Biochemist: The target is UPF0250 protein MESMUL_06280 from Sutterellaceae, with this sequence: MASSDSEKLLKFPSLFPIKVVGVAREGFTSEIHACVLDLVPDFDPESLENRLSSKGNYQSVTVRVIAQSQEHLDQIYLALNKIDGVKFIL

The starting minibinder is: NKERAVEMEYERFKKAVLRRFDEQEDSSDEEEEQKEILKIIIEFLKKLKKIAKSEEENSEEINKLLYRLEMAYKYFKEIYKEYRKYKKR

In silico complex, binder last:
């Protein structure tokens, strides 16, 4: 695996907060929500946080997901990175 | 302690990156903006790795943050490389 040494020390299941920053647009938050629900069926939609930049050009969406395994976590990151307009994920 | 130091640096990092997006006035030079954000990611990754290498054991929260930051670096680096290739045309 080409990932970091920290990956070997992760324990599952575990809660991961993931912050997705992208170009603000209609549907950005709903696409992230749908993506997460597809991979995390028990995702709590009330845990989702959304914030717009001061000029309105960027959005920040935070999701809190319980990842079941390293593979599950990797799938979530990969899927989120493919959403149109995503510029940064933390 | 190690956990508190990591939390402080993470909050500083998060604010620094989000401020770049929050205060961006126009779209005139996306390559330069990507370069600046990449520098912030690299700087924090170096700081976090230095803290994590101290003799104290890393908590689960530190290990999760290391993973999240390395994933942020991995994906953002590829975006920056794609912009460089595009701009060279």
């Amino acid at each position: 695996m080409a990932s970091s040494d920290s990956e070997k020390l992760l324990k599952f299941p575990s809660l991961f907060p993931i912050k997705v920053v992208g170009v603000a647009r209609e549907g950005f938050t709903s696409e992230i929500h749908a993506c997460v629900l597809d991979l995390v069926p028990d995702f709590d939609p009330e845990s989702l946080e959304n914030r717009l930049s001061s000029k309105g050009n960027y959005q920040s969406v935070t999701v809190r997901v319980i990842a079941q395994s390293q593979e599950h976590l990797d799938q979530i990151y990969l899927a989120l990175n493919k959403i149109d307009g995503v510029k940064f994920i933390l | 302690n190690k956990e508190r130091a990591v939390e402080m640096e993470y909050e500083r990092f998060k604010k620094a990156v989000l401020r770049r997006f929050d205060e961006q006035e126009d779209s005139s030079d996306e390559e330069e903006e990507q370069k600046e954000i990449l520098k912030i990611i690299i700087e924090f990754l170096k700081k976090l790795k230095k803290i994590a290498k101290s003799e104290e054991e890393n908590s689960e929260e530190i290990n999760k943050l290391l993973y999240r930051l390395e994933m942020a670096y991995k994906y953002f680096k590829e975006i920056y490389k794609e912009y460089r290739k595009y701009k060279k045309r």

All structures and binding effects here are computed, and only experiments could confirm them. What does the binder change E70D do?

Structural biologist: It gives a predicted loss. E70, on the binder's third helix, hydrogen bonds to target S6. Aspartate keeps the charge but is one carbon shorter and only grazes S6, so reach probably matters. The starting design remains the template, the best design so far and the basis for the next candidate.

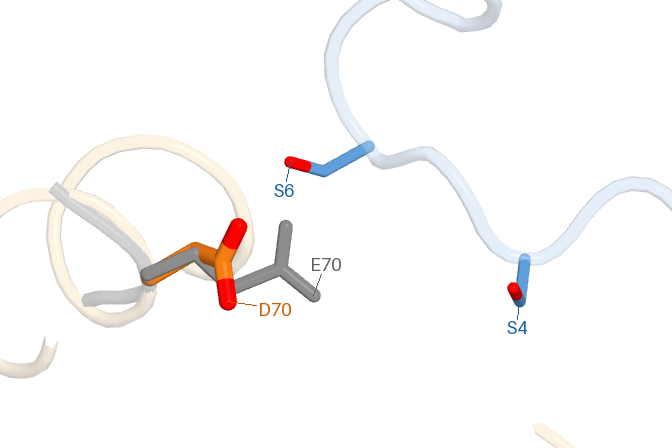
E70D near target S4 and S6, with the old side chain in gray, the new one in orange and target residues in blue. Only one of the repeated predictions is pictured each time, with dashes for its possible hydrogen bonds; some don't hold up in repeat predictions, and the text doesn't count them.

Biochemist: What about reversing a charge on the first helix, with K14E?

Structural biologist: Computed binding goes down. The lysine only brushes target K19 and L90, whereas glutamate forms salt bridges with target K19 and R51 and a hydrogen bond to S60. That looks attractive, but while other contacts also appear, binder V17, E25 and Y75 lose theirs with target F88, K55 and N81, respectively. The new pairing may come at the expense of the fit elsewhere.

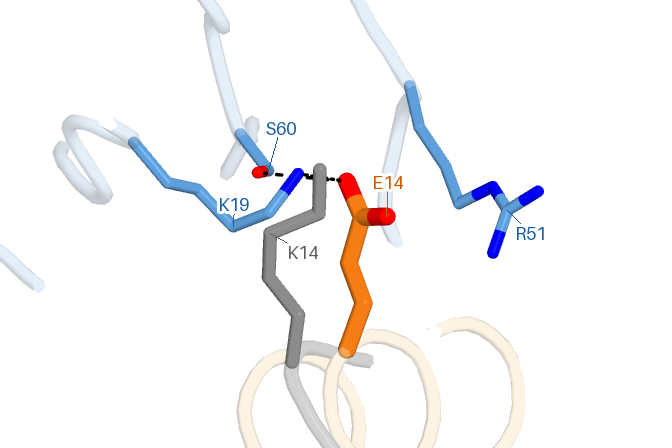
K14E beside target K19, R51 and S60, with the old binder laid onto the new pose.

Biochemist: And K14E together with K64I, on the third helix?

Structural biologist: This candidate also ranks worse than the template. E14 makes the same salt bridges. Isoleucine keeps K64's contact with target F16, but its hydrocarbon side chain cannot replace the hydrogen bonds to target S14 and the L15 backbone. Binder Y67 also loses its hold on target D74 and Y77. Since K14E alone is unfavorable, the share due to K64I is unclear.

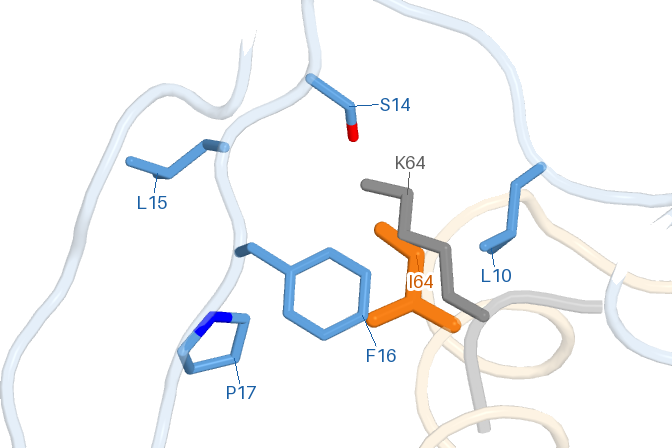
K64I among target S14, L15, F16 and P17.

Biochemist: How does D22E, on the first helix, fare?

Structural biologist: It is predicted to be harmless, with no gain either. Both acids rest against target S53 and hydrogen bond to the side chain and backbone of S54. This target loop seems to accommodate either length, and the template stays as it is.

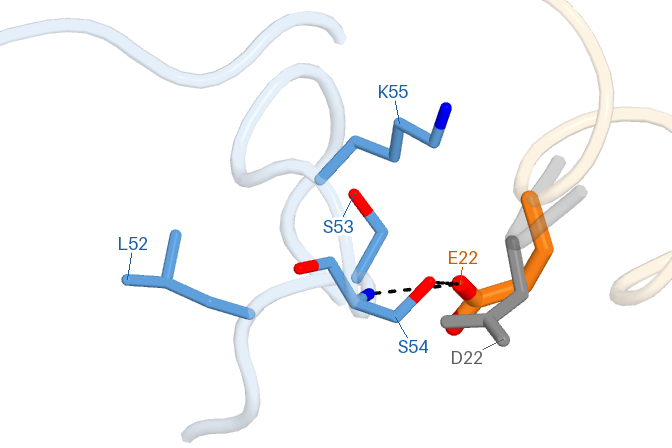
D22E alongside target L52, S53, S54 and K55.

Biochemist: What happens with Y75S, on the third helix?

Structural biologist: The candidate is predicted to bind more weakly. The tyrosine lies against target N81, which the much smaller serine hardly reaches. Binder I41 and A72 also lose contact with target F88, and binder Y10 with target L90. The large ring may help seat the binder over that hydrophobic strand.

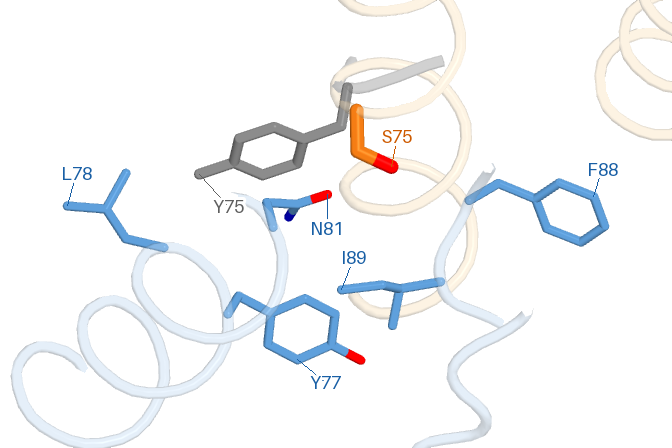
Y75S with target Y77, N81, F88 and I89.

Biochemist: Suppose the same helix takes both K64Y and Y67W?

Structural biologist: That brings a large predicted loss. Y64 keeps contact with target F16 and gains P17, but trades the lysine's hydrogen bonds to S14 and L15 for one to the P17 backbone. W67 still meets target L10, L73 and Y77, yet lacks the tyrosine's hydrogen bonds to Q70 and D74. Disrupting both polar anchors could explain the drop, though this pair cannot separate their effects.

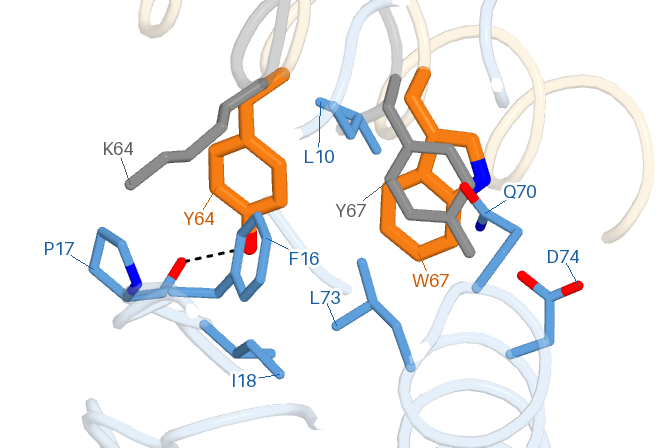
K64Y and Y67W facing target L10, F16, P17, Q70, L73 and D74.

Biochemist: And M71R, a turn farther along?

Structural biologist: Computed binding is about unchanged, so methionine stays. Both long side chains lie against target Y77, and arginine adds a salt bridge to target D74. Among other shifts, however, binder Y67 loses its hydrogen bond to D74, and binder K64 its bond to target S14. Gains and losses may cancel.

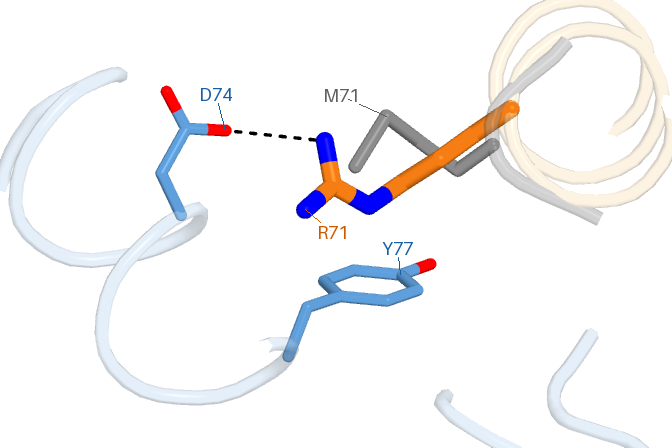
M71R next to target D74 and Y77.

Biochemist: Back on the first helix, what does D22Q do?

Structural biologist: It ranks about level with the template and is not kept. Glutamine only skims target S53 and S54, giving up the aspartate's hydrogen bonds, while binder E25 gains one to target N57. Either that compensates, or the bonds to S54 contribute little.

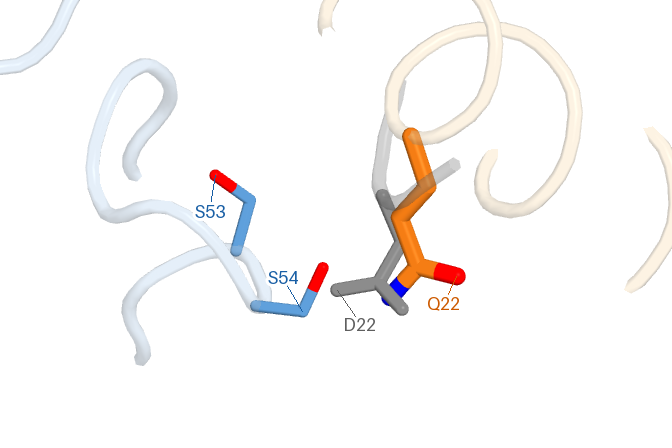
D22Q near target S53 and S54.

Biochemist: What about D22E combined with Q34L, on the second helix?

Structural biologist: The pair gives a predicted gain and becomes the template. E22, like the aspartate, touches target S53 and hydrogen bonds with S54. Neither glutamine nor leucine at binder position 34 makes a lasting target contact. As D22E alone is neutral, the gain seems to need Q34L, by itself or in combination. Leucine favors helices and might steady the binder, but the contacts do not explain the result.

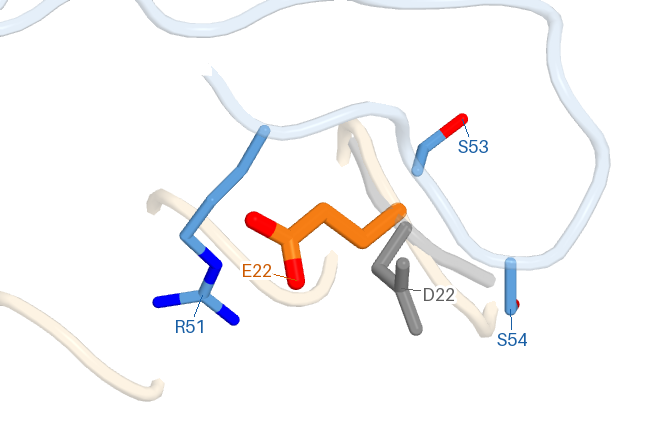
D22E with target R51, S53 and S54.

Biochemist: With those two carried forward, how does L69R do?

Structural biologist: It is predicted to be neutral and is not adopted. L69, on the third helix, has no consistent contact with the target, and arginine just brushes target L90. The binder's modelled pose differs, though, so an equal ranking need not mean an identical interface.

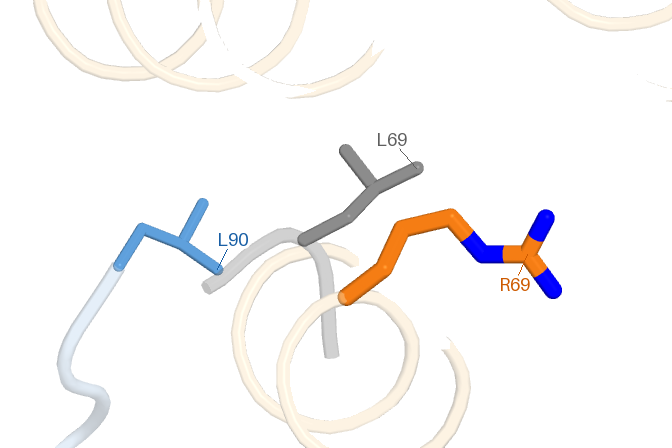
L69R near target L90, with the old binder laid onto the new pose.

Biochemist: And E60Q with R68L, both on the third helix?

Structural biologist: Computed binding falls steeply. E60 makes only glancing contact in this template, while Q60 hydrogen bonds to the backbone of target L9 and K11. R68 lies against target F16 and P17 and hydrogen bonds to the P17 backbone, whereas leucine retains only the packing with P17. Binder I79 also loses target K87. I suspect the missing arginine, but neither change is isolated.

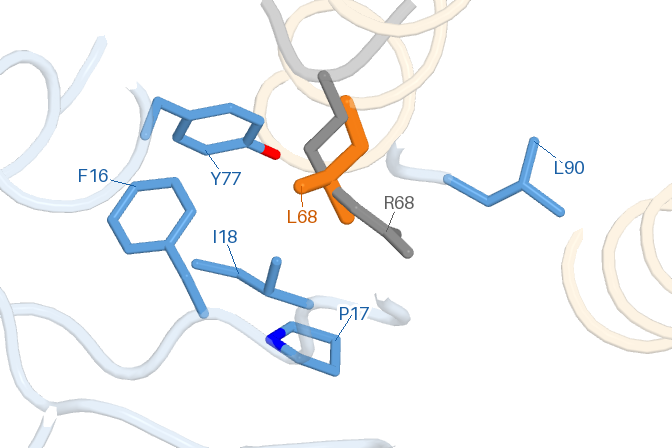
R68L among target F16, P17, I18, Y77 and L90.

Biochemist: What comes of D26P on the first helix plus I41F on the second?

Structural biologist: That candidate ranks far worse. Proline removes D26's salt bridge to target K55 and scarcely reaches target N57. Phenylalanine, although larger, loses the contact that I41 makes with target F88. Either loss could matter, as could distortion of the binder's helices by the proline or the bulky ring.

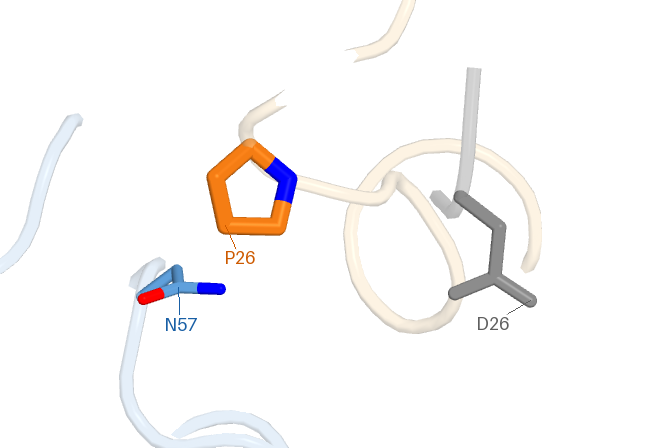
D26P near target N57, with the old binder laid onto the new pose.

Biochemist: How about A72P by itself?

Structural biologist: It is predicted to be very harmful. A72 sits within the third helix, against target F88. With proline, the binder cannot be placed reliably on the target, so there are no new contacts to interpret. Proline lacks the backbone hydrogen that a helix needs for its hydrogen bonds, and it plausibly bends this one, which carries much of the interface.

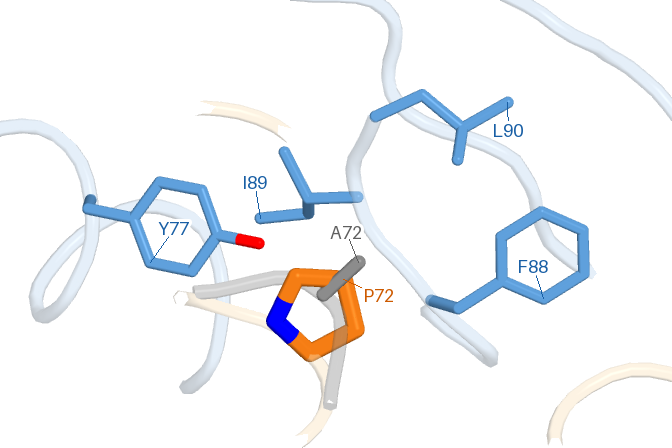
A72P with target Y77, F88, I89 and L90.

Biochemist: And A72M together with F76H, one turn along?

Structural biologist: Here too the predicted loss is large. Methionine meets target L90 in place of alanine's F88. F76 contacts target K87 and F88, but histidine keeps only F88, and binder I79 loses K87 as well. Crowding at position 72, a more polar ring at 76, or both may spoil the fit against this strand.

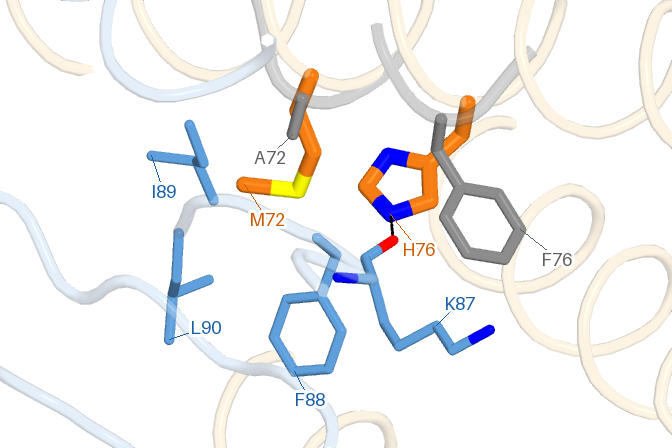
A72M and F76H opposite target K87, F88, I89 and L90.

Biochemist: What does E60N do, early in the third helix?

Structural biologist: This candidate is predicted to bind more tightly and becomes the template. Where glutamate only grazes target K11 and S14, asparagine rests against K11 and hydrogen bonds to its backbone. Binder E22, E25 and Y75 gain contacts with target Y58, N57 and F88, respectively, although binder F13 loses target L90. A neutral amide seems to suit this loop's backbone. Glutamine bonds there too, but any benefit could be masked by the accompanying R68L.

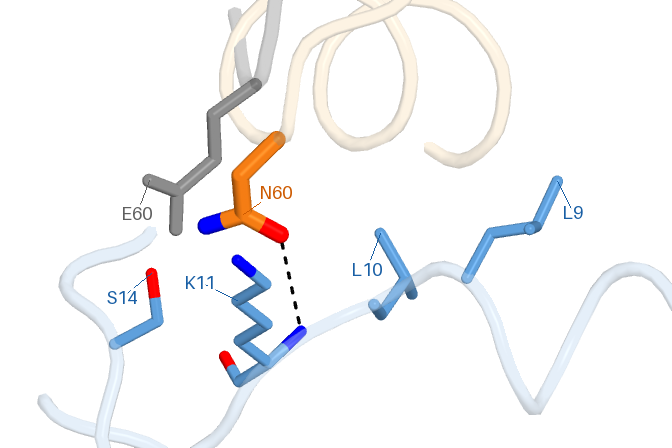
E60N beside target L9, L10, K11 and S14.

Biochemist: On that template, what about E11Q in the first helix with R68F in the third?

Structural biologist: The pair ranks far worse, and no dependable arrangement of the complex emerges. E11 has no persistent target contact, whereas R68 engages target F16 and P17. Phenylalanine, like leucine, cannot donate arginine's hydrogen bond to the P17 backbone. Both results suggest R68 matters, though each involves a second change.

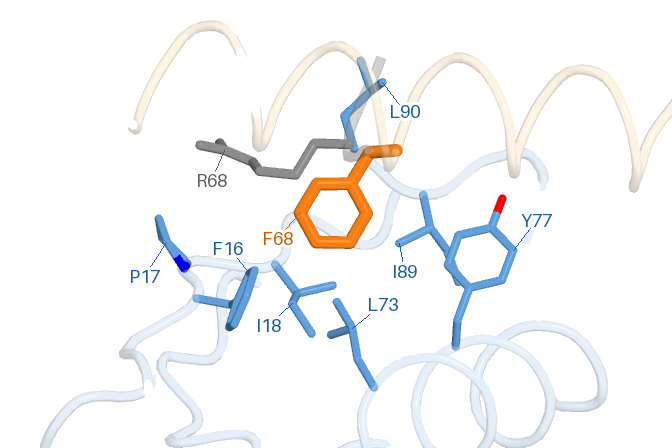
R68F with target F16, P17, I18, Y77 and L90.

Biochemist: How does M71R fare on the current template?

Structural biologist: This time computed binding goes down. Arginine keeps methionine's contact with target Y77 but forms no salt bridge to target D74. In the starting design it makes that bridge and is neutral, so the charge may be tolerable here only when it finds a partner.

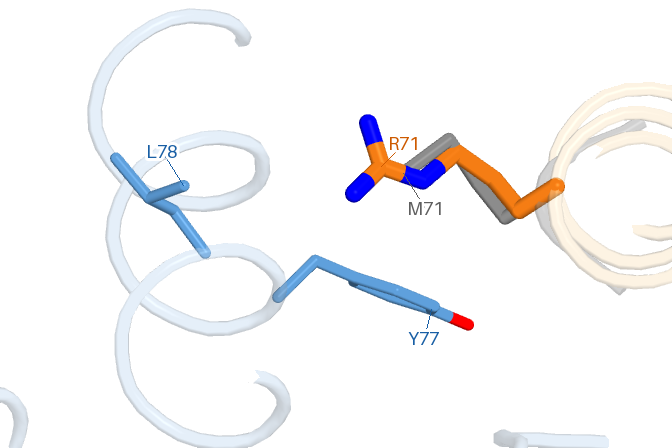
M71R next to target Y77 and L78.

Biochemist: And Y67W on its own?

Structural biologist: It is predicted to be harmful. Tryptophan preserves the contacts with target L10, L73 and Y77 but loses the hydrogen bond to D74. New contacts from binder F13 and L18 to target L90 and K19 do not rescue it. Both candidates with W67 lack the D74 bond, suggesting that the tyrosine hydroxyl is worth more than extra ring surface.

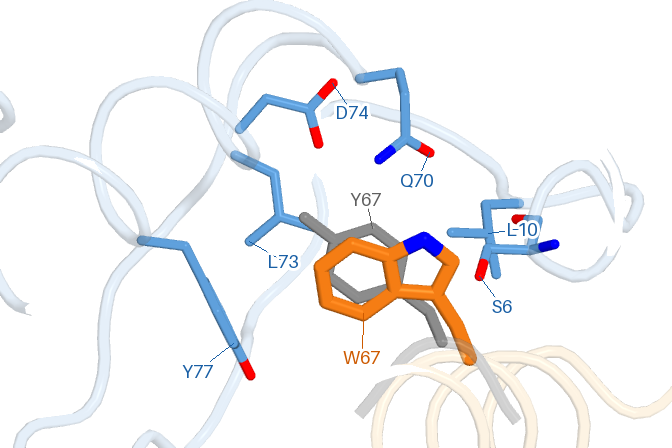
Y67W among target L10, Q70, L73, D74 and Y77.

Biochemist: Which design comes out best overall?

Structural biologist: The one carrying D22E, Q34L and E60N, which is predicted to bind more tightly than the start and has a confidently modelled interface: NKERAVEMEYERFKKAVLRRFEEQEDSSDEEEELKEILKIIIEFLKKLKKIAKSEEENSNEINKLLYRLEMAYKYFKEIYKEYRKYKKR

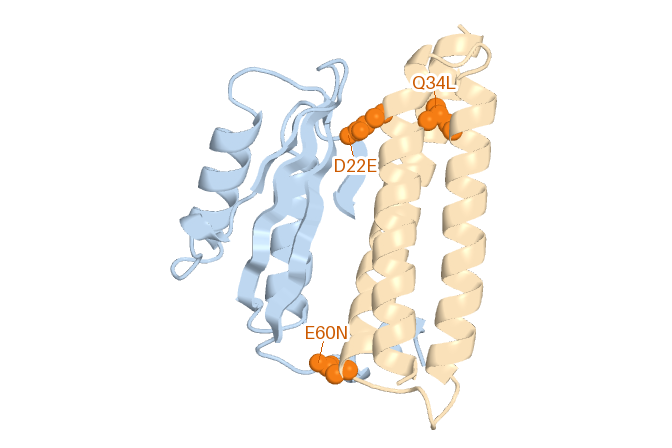
The whole final complex, with the target in pale blue, the binder in pale orange and the side chains of D22E, Q34L and E60N as orange spheres.

Biochemist: So what does this target want from a binder?

Structural biologist: The predictions favor hydrophobic packing bordered by well-placed hydrogen bonds, supplied mainly by two helices. Binder V17, F21, Y75, F76 and I79 gather around target F88, with F21 also reaching target V21, Y58 and K87, although V17, F21 and I79 are never varied. On the first helix, binder E22 and D26 end up in salt bridges with target R51 and K55, and position 22 accepts aspartate, glutamate or glutamine.

Along the binder's third helix, they favor a short amide at 60 for the target K11 backbone, tyrosine at 67 for target D74 and its hydrophobic neighbors, and methionine at 71 against target Y77. Lysine at 64 and arginine at 68 each combine packing against target F16 with a hydrogen bond to the nearby backbone, though the evidence for keeping them comes from paired changes.

They disfavor proline at binder position 72, shortening E70, shrinking Y75 to serine, tryptophan at 67, an unpaired charge at 71, and added bulk at 72 combined with a more polar ring at 76. Even new salt bridges, like those of K14E, can come with a predicted loss when the surrounding contacts shift.